Nanobody substitutions against the NUDIX hydrolase YjhB

The site on ADP-ribose pyrophosphatase YjhB, a NUDIX enzyme from Phyllobacteriaceae, poses a problem of mixed chemistry. Its loops, strands and helix set aromatic and aliphatic side chains among charges, hydroxyls and exposed backbone. A binder has to cover the greasy patches while compensating any polar group that it takes out of water. No nanobody described here has been made or assayed; all structures and binding effects are computed.

Target sequence: MVISLIHGVSVICRRDGRFLLVERGREPWKGWLAFPGGSLEEGETPVEAARRELMEETGLLAEKLTHFTTVDLSQDSGSAYDTSYYLAVYRADGVTGDAVAADDAAAILWLDLMEMARAKITESTLIVARQVAHLDEGMQ

Starting nanobody (VHH), 114 residues: DVQLQESGGGLVQAGGSLRLSCAASGSFLGALNMGWWRQAPGKEREFVARINFFGRTDLADSVKGRFTISIDSAENTLALQMNRLKPEDTAVYYCFAVSFGNYWGQGTQVTVSS

The predicted pose of the binder on its target:
Amino acid sequence: MVISLIHGVSVICRRDGRFLLVERGREPWKGWLAFPGGSLEEGETPVEAARRELMEETGLLAEKLTHFTTVDLSQDSGSAYDTSYYLAVYRADGVTGDAVAADDAAAILWLDLMEMARAKITESTLIVARQVAHLDEGMQ
Amino acid sequence: DVQLQESGGGLVQAGGSLRLSCAASGSFLGALNMGWWRQAPGKEREFVARINFFGRTDLADSVKGRFTISIDSAENTLALQMNRLKPEDTAVYYCFAVSFGNYWGQGTQVTVSS
């Protein structure tokens, strides 16, 4: 089943050229910025996890969550062990509510790409944000 | 541009403990998935443990209950606490980090004498 391969999710919210980021409140990577997100719970689809994590960490609701990309985090080196690991990234549209840091998030920030590039931020978050900005501007 | 360096390996008697560390350097951007693999002489490299950005851990069955994986983000270090070591844990231990690139350390030798 393809669903069993998705282990985590992230949610992209973009407003006025700025991306919604959360600051992690505990280890691992305490103090680092990333998109709202987390691991799937038992029996949860990726889109259900994305909606849940957005609400839990930020209090926001999205009218639509659309799969944007899947990041391959697998460490397959030819072992018999299944080390598959995938992060599904969703884009949120029709976002309502006032963002308030909650759950495991220490803070909420809205940053543009230049601010993000100078921040303590995960590599995947910055790369994905640049991809989203490129699409929104109509460049290749 | 993540560079990984293992430390903490060595010789220990069966039943003992070791703590391996893996320091990340360079343009470190926080890896989404980090962990340890090991390779004993004449054997295939095998998975030991991993921890993702959100804190979920996976451990190989052969080490569950004995090994613990953790990250100290202030020091940019990954750790593997190895307790109740057995001779069959003897191997070169490699740390890894995965983001949009795969990064491997050079390995550190762990030898468990009976």

Numbering is sequential along each chain and follows no antibody scheme. Target residues are marked as such, and all others belong to the binder. Each mutant is built on the running best, initially the starting nanobody.

1. Combining L29->R, R50->Y and G55->D yields a binder predicted to grip the target far less firmly than the running best. Beforehand, L29 in CDR1 lies against target E123. In CDR2, R50 hydrogen-bonds to the backbone of target T83 and rests on target T83 and Y85, while G55 grazes target P28. The mutant cannot be placed reliably. Losing the arginine's hydrogen bond may matter, but the three effects are inseparable.

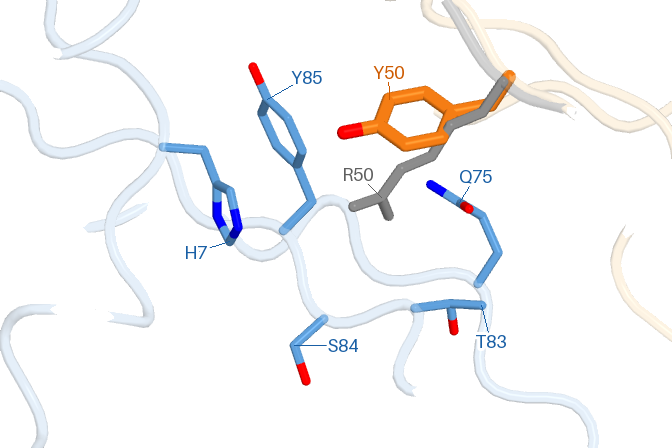
R50->Y overlaid on the earlier pose near target T83, S84 and Y85, with the old side chain gray, the new one orange and target residues blue. Dashes in these pictures mark polar contacts in a single prediction; the description keeps to bonds found in a majority of the models.

2. Put simply, L29->E with N52->W is expected to make this binder stick far less tightly. In the running best, N52 in CDR2 touches and hydrogen-bonds to target Y85. No dependable pose emerges for the mutant. Tryptophan may be too large for the asparagine's place, and glutamate at 29 could be repelled by target E123.

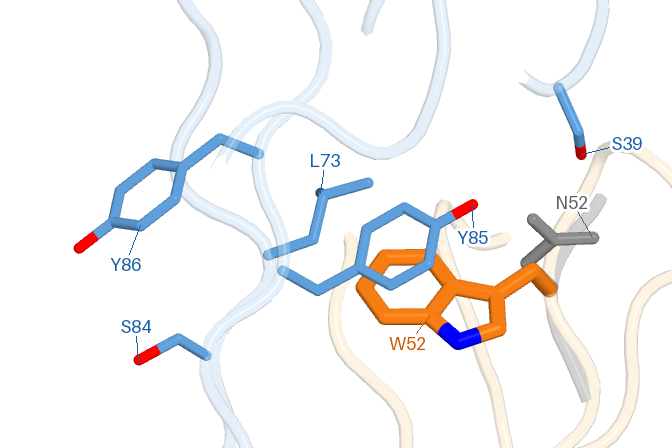
N52->W overlaid on the earlier pose, with target S39, L73 and Y85.

3. What F53->Y does to predicted binding, relative to the running best, is reduce it. Either ring at this CDR2 position sits among target R24, W29, A34 and T122, and the mutant adds a contact between S99 and target E123. The new hydroxyl finds no hydrogen-bond partner on the target, so it may be giving up water for nothing in return.

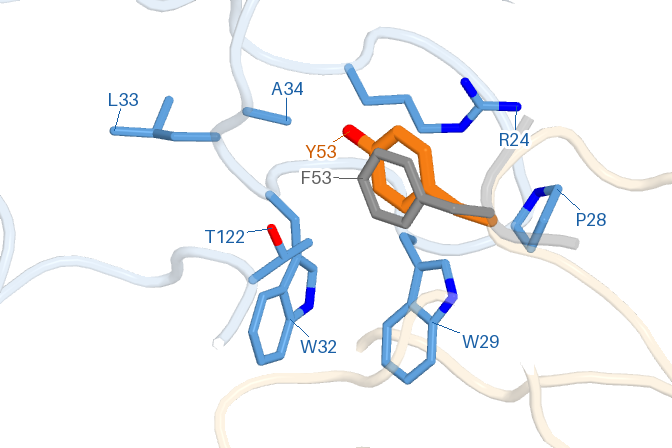
F53->Y among target R24, W29, A34 and T122.

4. If V98->M goes ahead, the running best is expected to remain the better binder. V98 in CDR3 nestles against target L73 and Q75, whereas the methionine mutant has no trustworthy placement. A short, branched side chain may fit this spot better than a long, flexible one, even though both are hydrophobic.

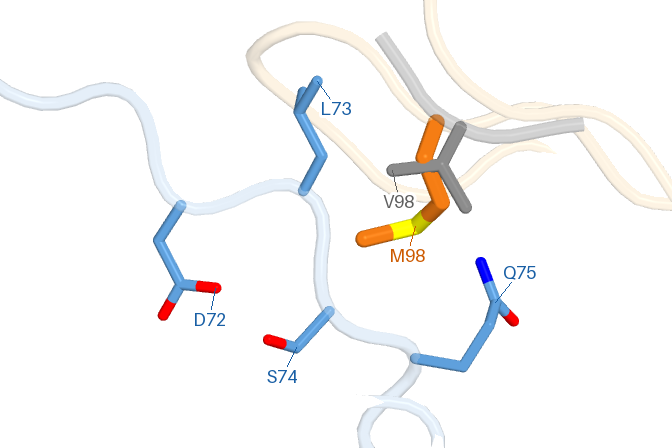
V98->M beside target L73, S74 and Q75.

5. The binder bearing N33->R is predicted to engage the target far less tightly than the running best does. N33 in CDR1 hydrogen-bonds to the backbone of target L73. With arginine, the binding geometry becomes uncertain. A long, charged side chain is plausibly hard to accommodate so close to the target's leucine.

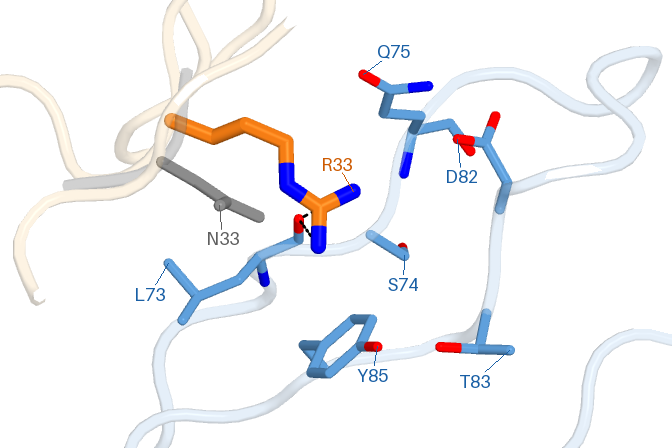
N33->R near target L73, Q75 and Y85.

6. Together, F28->I, F53->P and R56->M yield a binder with a far weaker computed grip than the running best. Originally F28 in CDR1 and F53 both lean on target W29, and R56 in CDR2 just reaches target S39. The mutant has no convincing pose. Proline is a reasonable suspect because it removes a well-surrounded ring and constrains the backbone, though its effect is not isolated.

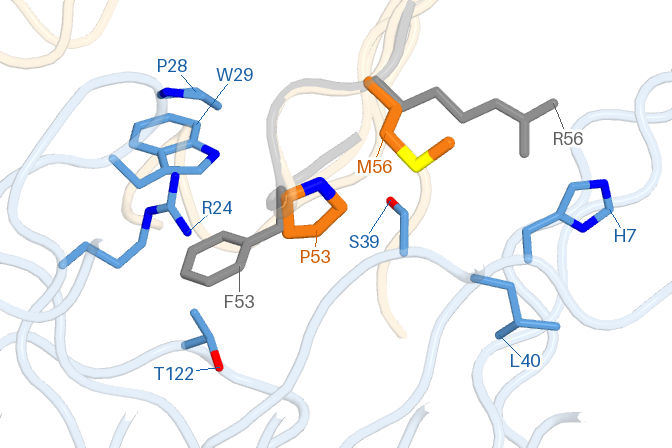
F53->P and R56->M overlaid on the earlier pose, with target R24, W29, S39 and T122.

7. N52->D makes this binder stick more tightly in the prediction. Aspartate keeps both the hydrogen bond and the close contact with target Y85, so the contacts alone do not explain the gain. One possibility is that a carboxylate accepts the tyrosine's hydrogen bond more strongly than an amide of nearly the same shape. This mutant becomes the running best.

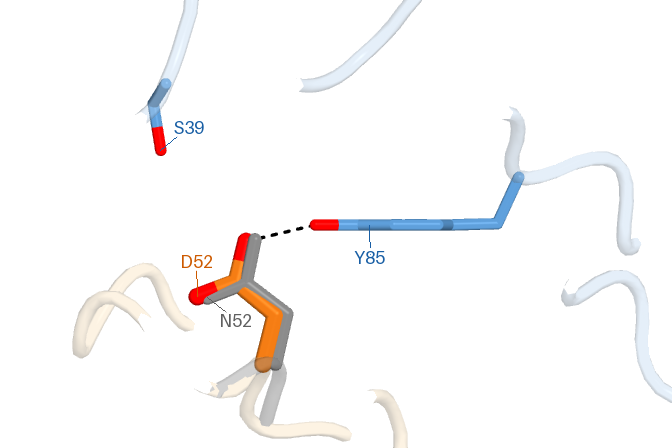
N52->D with target S39 and Y85.

8. What L32->K with F100->Q does to modelled binding is reduce it. L32 in CDR1 contacts target L73, T122 and S124. Lysine still touches the first two, reaches target L87 and hydrogen-bonds to target S124 and T125. In CDR3, glutamine retains the contact of F100 with target I127 but exchanges target V71 and S124 for E123, while W104 picks up target Q75. The added hydrogen bonds may not repay burying a charge and losing an aromatic ring.

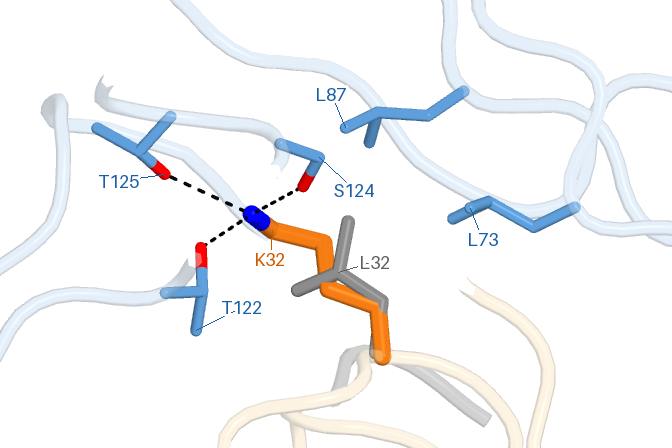
L32->K among target L73, L87, T122, S124 and T125.

9. If N33->L and D58->E go ahead, the running best is predicted to be outperformed. Leucine trades the hydrogen bond to the backbone of target L73 for packing against target L73 and Y85. Elsewhere, the F53 backbone gains a hydrogen bond to target R24, and W37 loses one to target Q75. Position 58 in CDR2 makes no lasting target contact in either form, which suggests, without proving, that the hydrophobic fit at 33 is responsible. Both substitutions are carried forward.

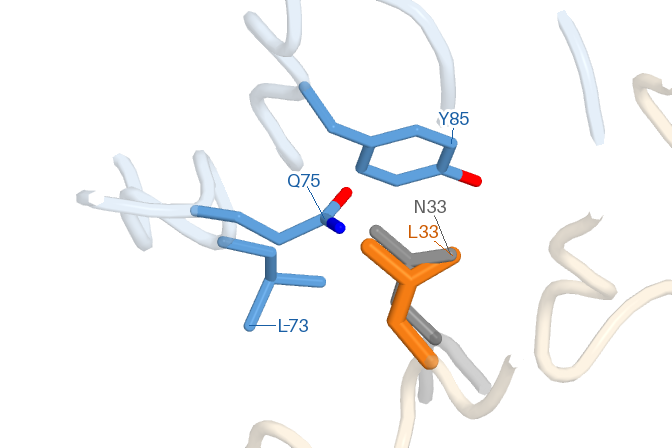
N33->L beside target L73, Q75 and Y85.

10. The binder bearing R56->I, F96->H and F100->E is computed to engage the target far less tightly than the running best. Isoleucine touches target S39 in place of the arginine's hydrogen bond to the backbone of target H7. H96 in CDR3 stays on target Q75, but E100 keeps only target I127, losing target V71 and S124.

Nearby, R50 loses its hydrogen bonds to the backbone of target T83 and S84, and W37 leaves target T83. Gains elsewhere, including an R45 backbone hydrogen bond to target S79, apparently do not compensate. An acid on a greasy patch and the lost backbone bonds may both contribute.

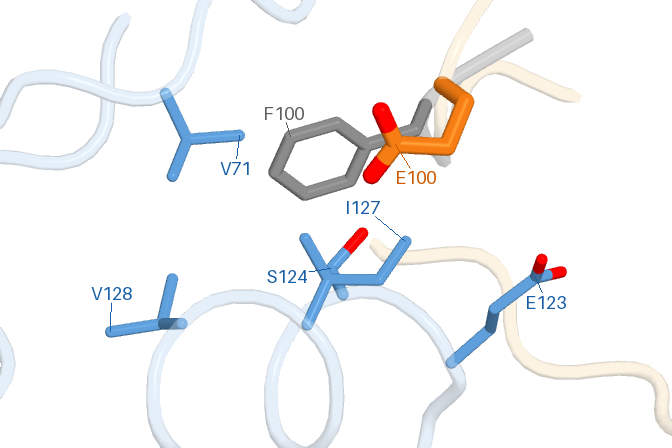
F100->E near target V71, E123, S124 and I127.

11. Pairing L33->F with S99->F yields a binder expected to grip far less firmly than the running best. L33 fits against target L73 and Y85, and S99 in CDR3 hydrogen-bonds to target E123. The mutant's position on the target is unresolved. Either ring could crowd the interface, and phenylalanine at 99 has no hydroxyl to offer.

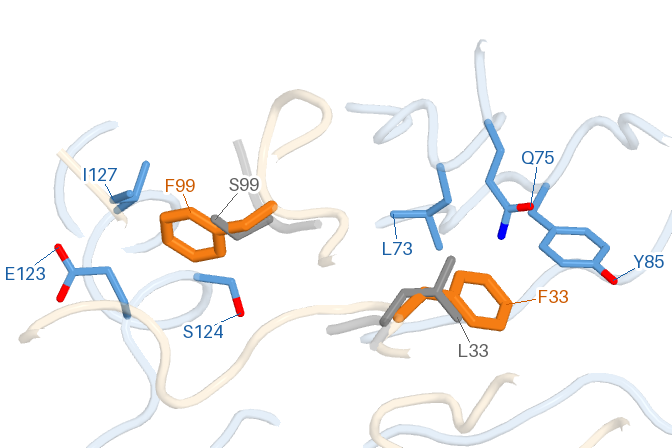
S99->F and L33->F with target L73, Y85, E123 and I127.

12. Put simply, F28->L is predicted to make this binder stick more tightly. Leucine only brushes target W29, where phenylalanine lay against it, and neighboring L29 gains a contact with target W32. Meanwhile M34 leaves target W29, F100 leaves target V71, and S99 loses its hydrogen bond to target E123. These changes offer no clear reason for the improvement. L28 joins the running best.

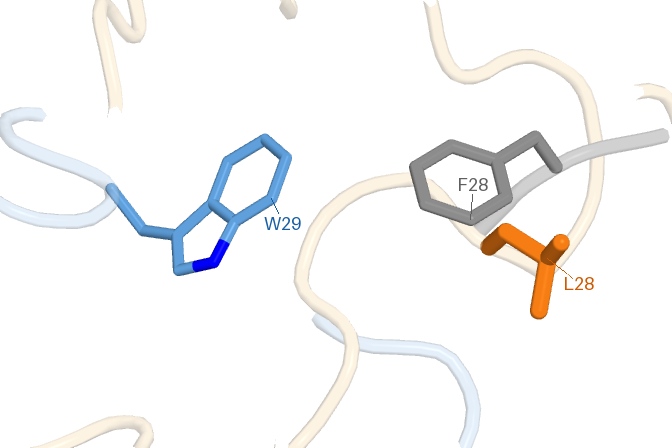
F28->L beside target W29.

13. The effect of F53->Y on computed binding, now in the updated running best, is again to reduce it. Both residues make a backbone hydrogen bond to target R24 and sit among target R24, W29, A34 and T122. As in mutant 3, the hydroxyl has no target partner, consistent with a cost for burying it.

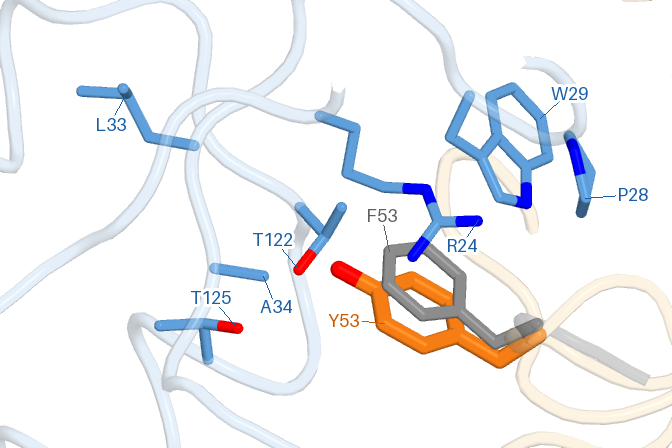
F53->Y with target R24, W29, A34, T122 and T125.

14. If L29->S, G30->F and F53->Y go ahead, the running best is expected to be outperformed. L29 touches target W29 and W32, whereas serine touches target W29 and T122 and hydrogen-bonds with target E123 and S124, largely backbone to backbone. Position 30 in CDR1 stays peripheral, skimming target E123 and S124 instead of W29 and T122. Y53 stops packing against target R24 but keeps its backbone bond there, and now hydrogen-bonds to target T122 and T125.

Elsewhere, L28, W37 and F100 gain contacts with target W29, Y81 and V71, respectively, while A31, R50 and R56 lose hydrogen bonds to target W29, S84 and L40. The CDR1 changes may reseat the binder so that the tyrosine hydroxyl finds partners, although no single substitution can take the credit. All three are carried forward.

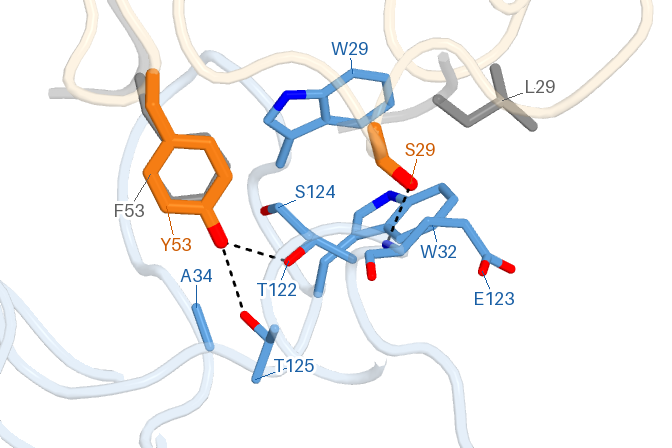
F53->Y and L29->S with target W29, T122, E123, S124 and T125.

15. The binder bearing F54->V is predicted to engage the target far less tightly than the running best does. F54 in CDR2 lies over target G37 and G38 and against target L87. The valine mutant settles into no reliable pose. Glycines leave a strand's backbone open to a flat ring, and valine is probably too short to cover it.

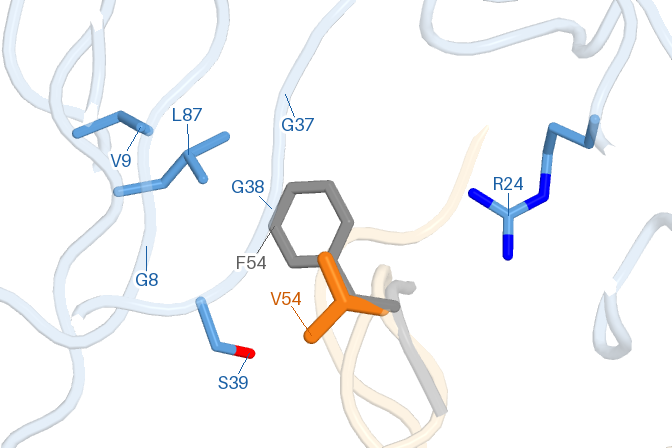
F54->V overlaid on the earlier pose, with target G37, G38 and L87.

16. R56->K yields a binder modelled to grip about as firmly as the running best. Both cationic side chains make only glancing contact with target S39, which may explain the tolerance. Y53 loses its backbone hydrogen bond to target R24 at no evident cost. The running best keeps R56.

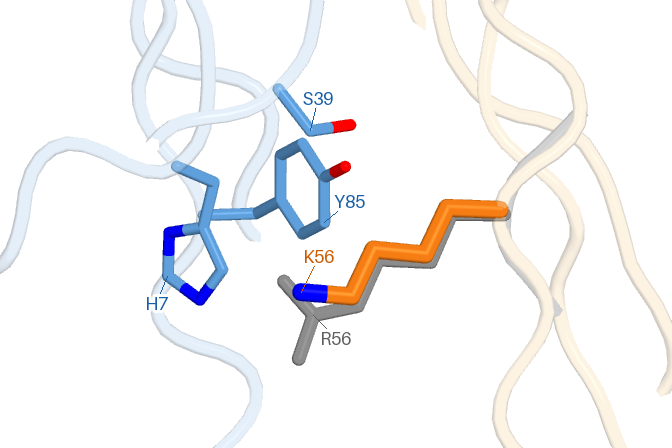
R56->K near target H7, S39 and Y85.

17. In short, L32->W, Y53->W and R56->Y make this binder stick far less tightly in the prediction. In the running best, L32 sits among target L73, L87 and S124, Y53 hydrogen-bonds to target T122 and T125, and R56 lies at the margin. The mutant cannot be positioned with confidence. Tryptophan may overfill either of the first two sites, and at 53 it also removes the hydroxyl.

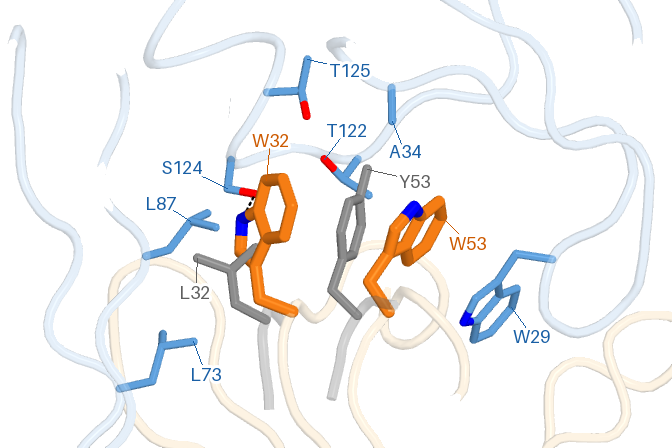
Y53->W and L32->W among target W29, L73, L87, T122 and T125.

The overall best is mutant 14, which carries F28->L, L29->S, G30->F, N33->L, N52->D, F53->Y and D58->E. Its interface is modelled with confidence, and it is predicted to bind far better than the starting nanobody.

Final sequence: DVQLQESGGGLVQAGGSLRLSCAASGSLSFALLMGWWRQAPGKEREFVARIDYFGRTELADSVKGRFTISIDSAENTLALQMNRLKPEDTAVYYCFAVSFGNYWGQGTQVTVSS

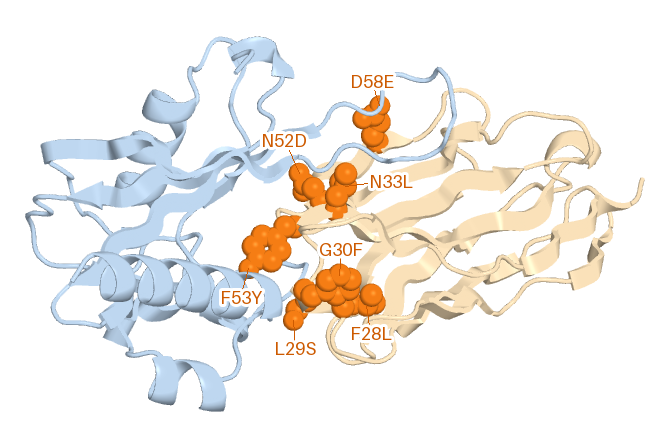
The final complex, with the target pale blue, the binder pale orange and side chains that differ from the start as orange spheres.

For this target, the predictions favor modest aliphatic side chains around target L73, supplied by L32, L33 and V98. They favor aromatic rings at 54, over target G37 and G38, and at 100, against target V71, I127 and V128. Framework W37 and F47 also cover the loop around target Y81, though neither is varied here.

The favored polar groups have definite partners: aspartate at 52 for target Y85, arginine at 50 for the backbone of target T83, and serine at 29 for target E123 and S124. Position 53 suits a six-membered aromatic ring, with tyrosine favored only alongside S29 and F30, where it reaches target T122 and T125. Position 56 accepts arginine or lysine.

The predictions argue against arginine at 33, methionine at 98, valine at 54 and an unpartnered hydroxyl at 53. Less certainly, because these substitutions come in combinations, they also disfavor bulky rings at 32, 33 and 52, tryptophan or proline at 53, and polar or charged side chains at 32 and 100.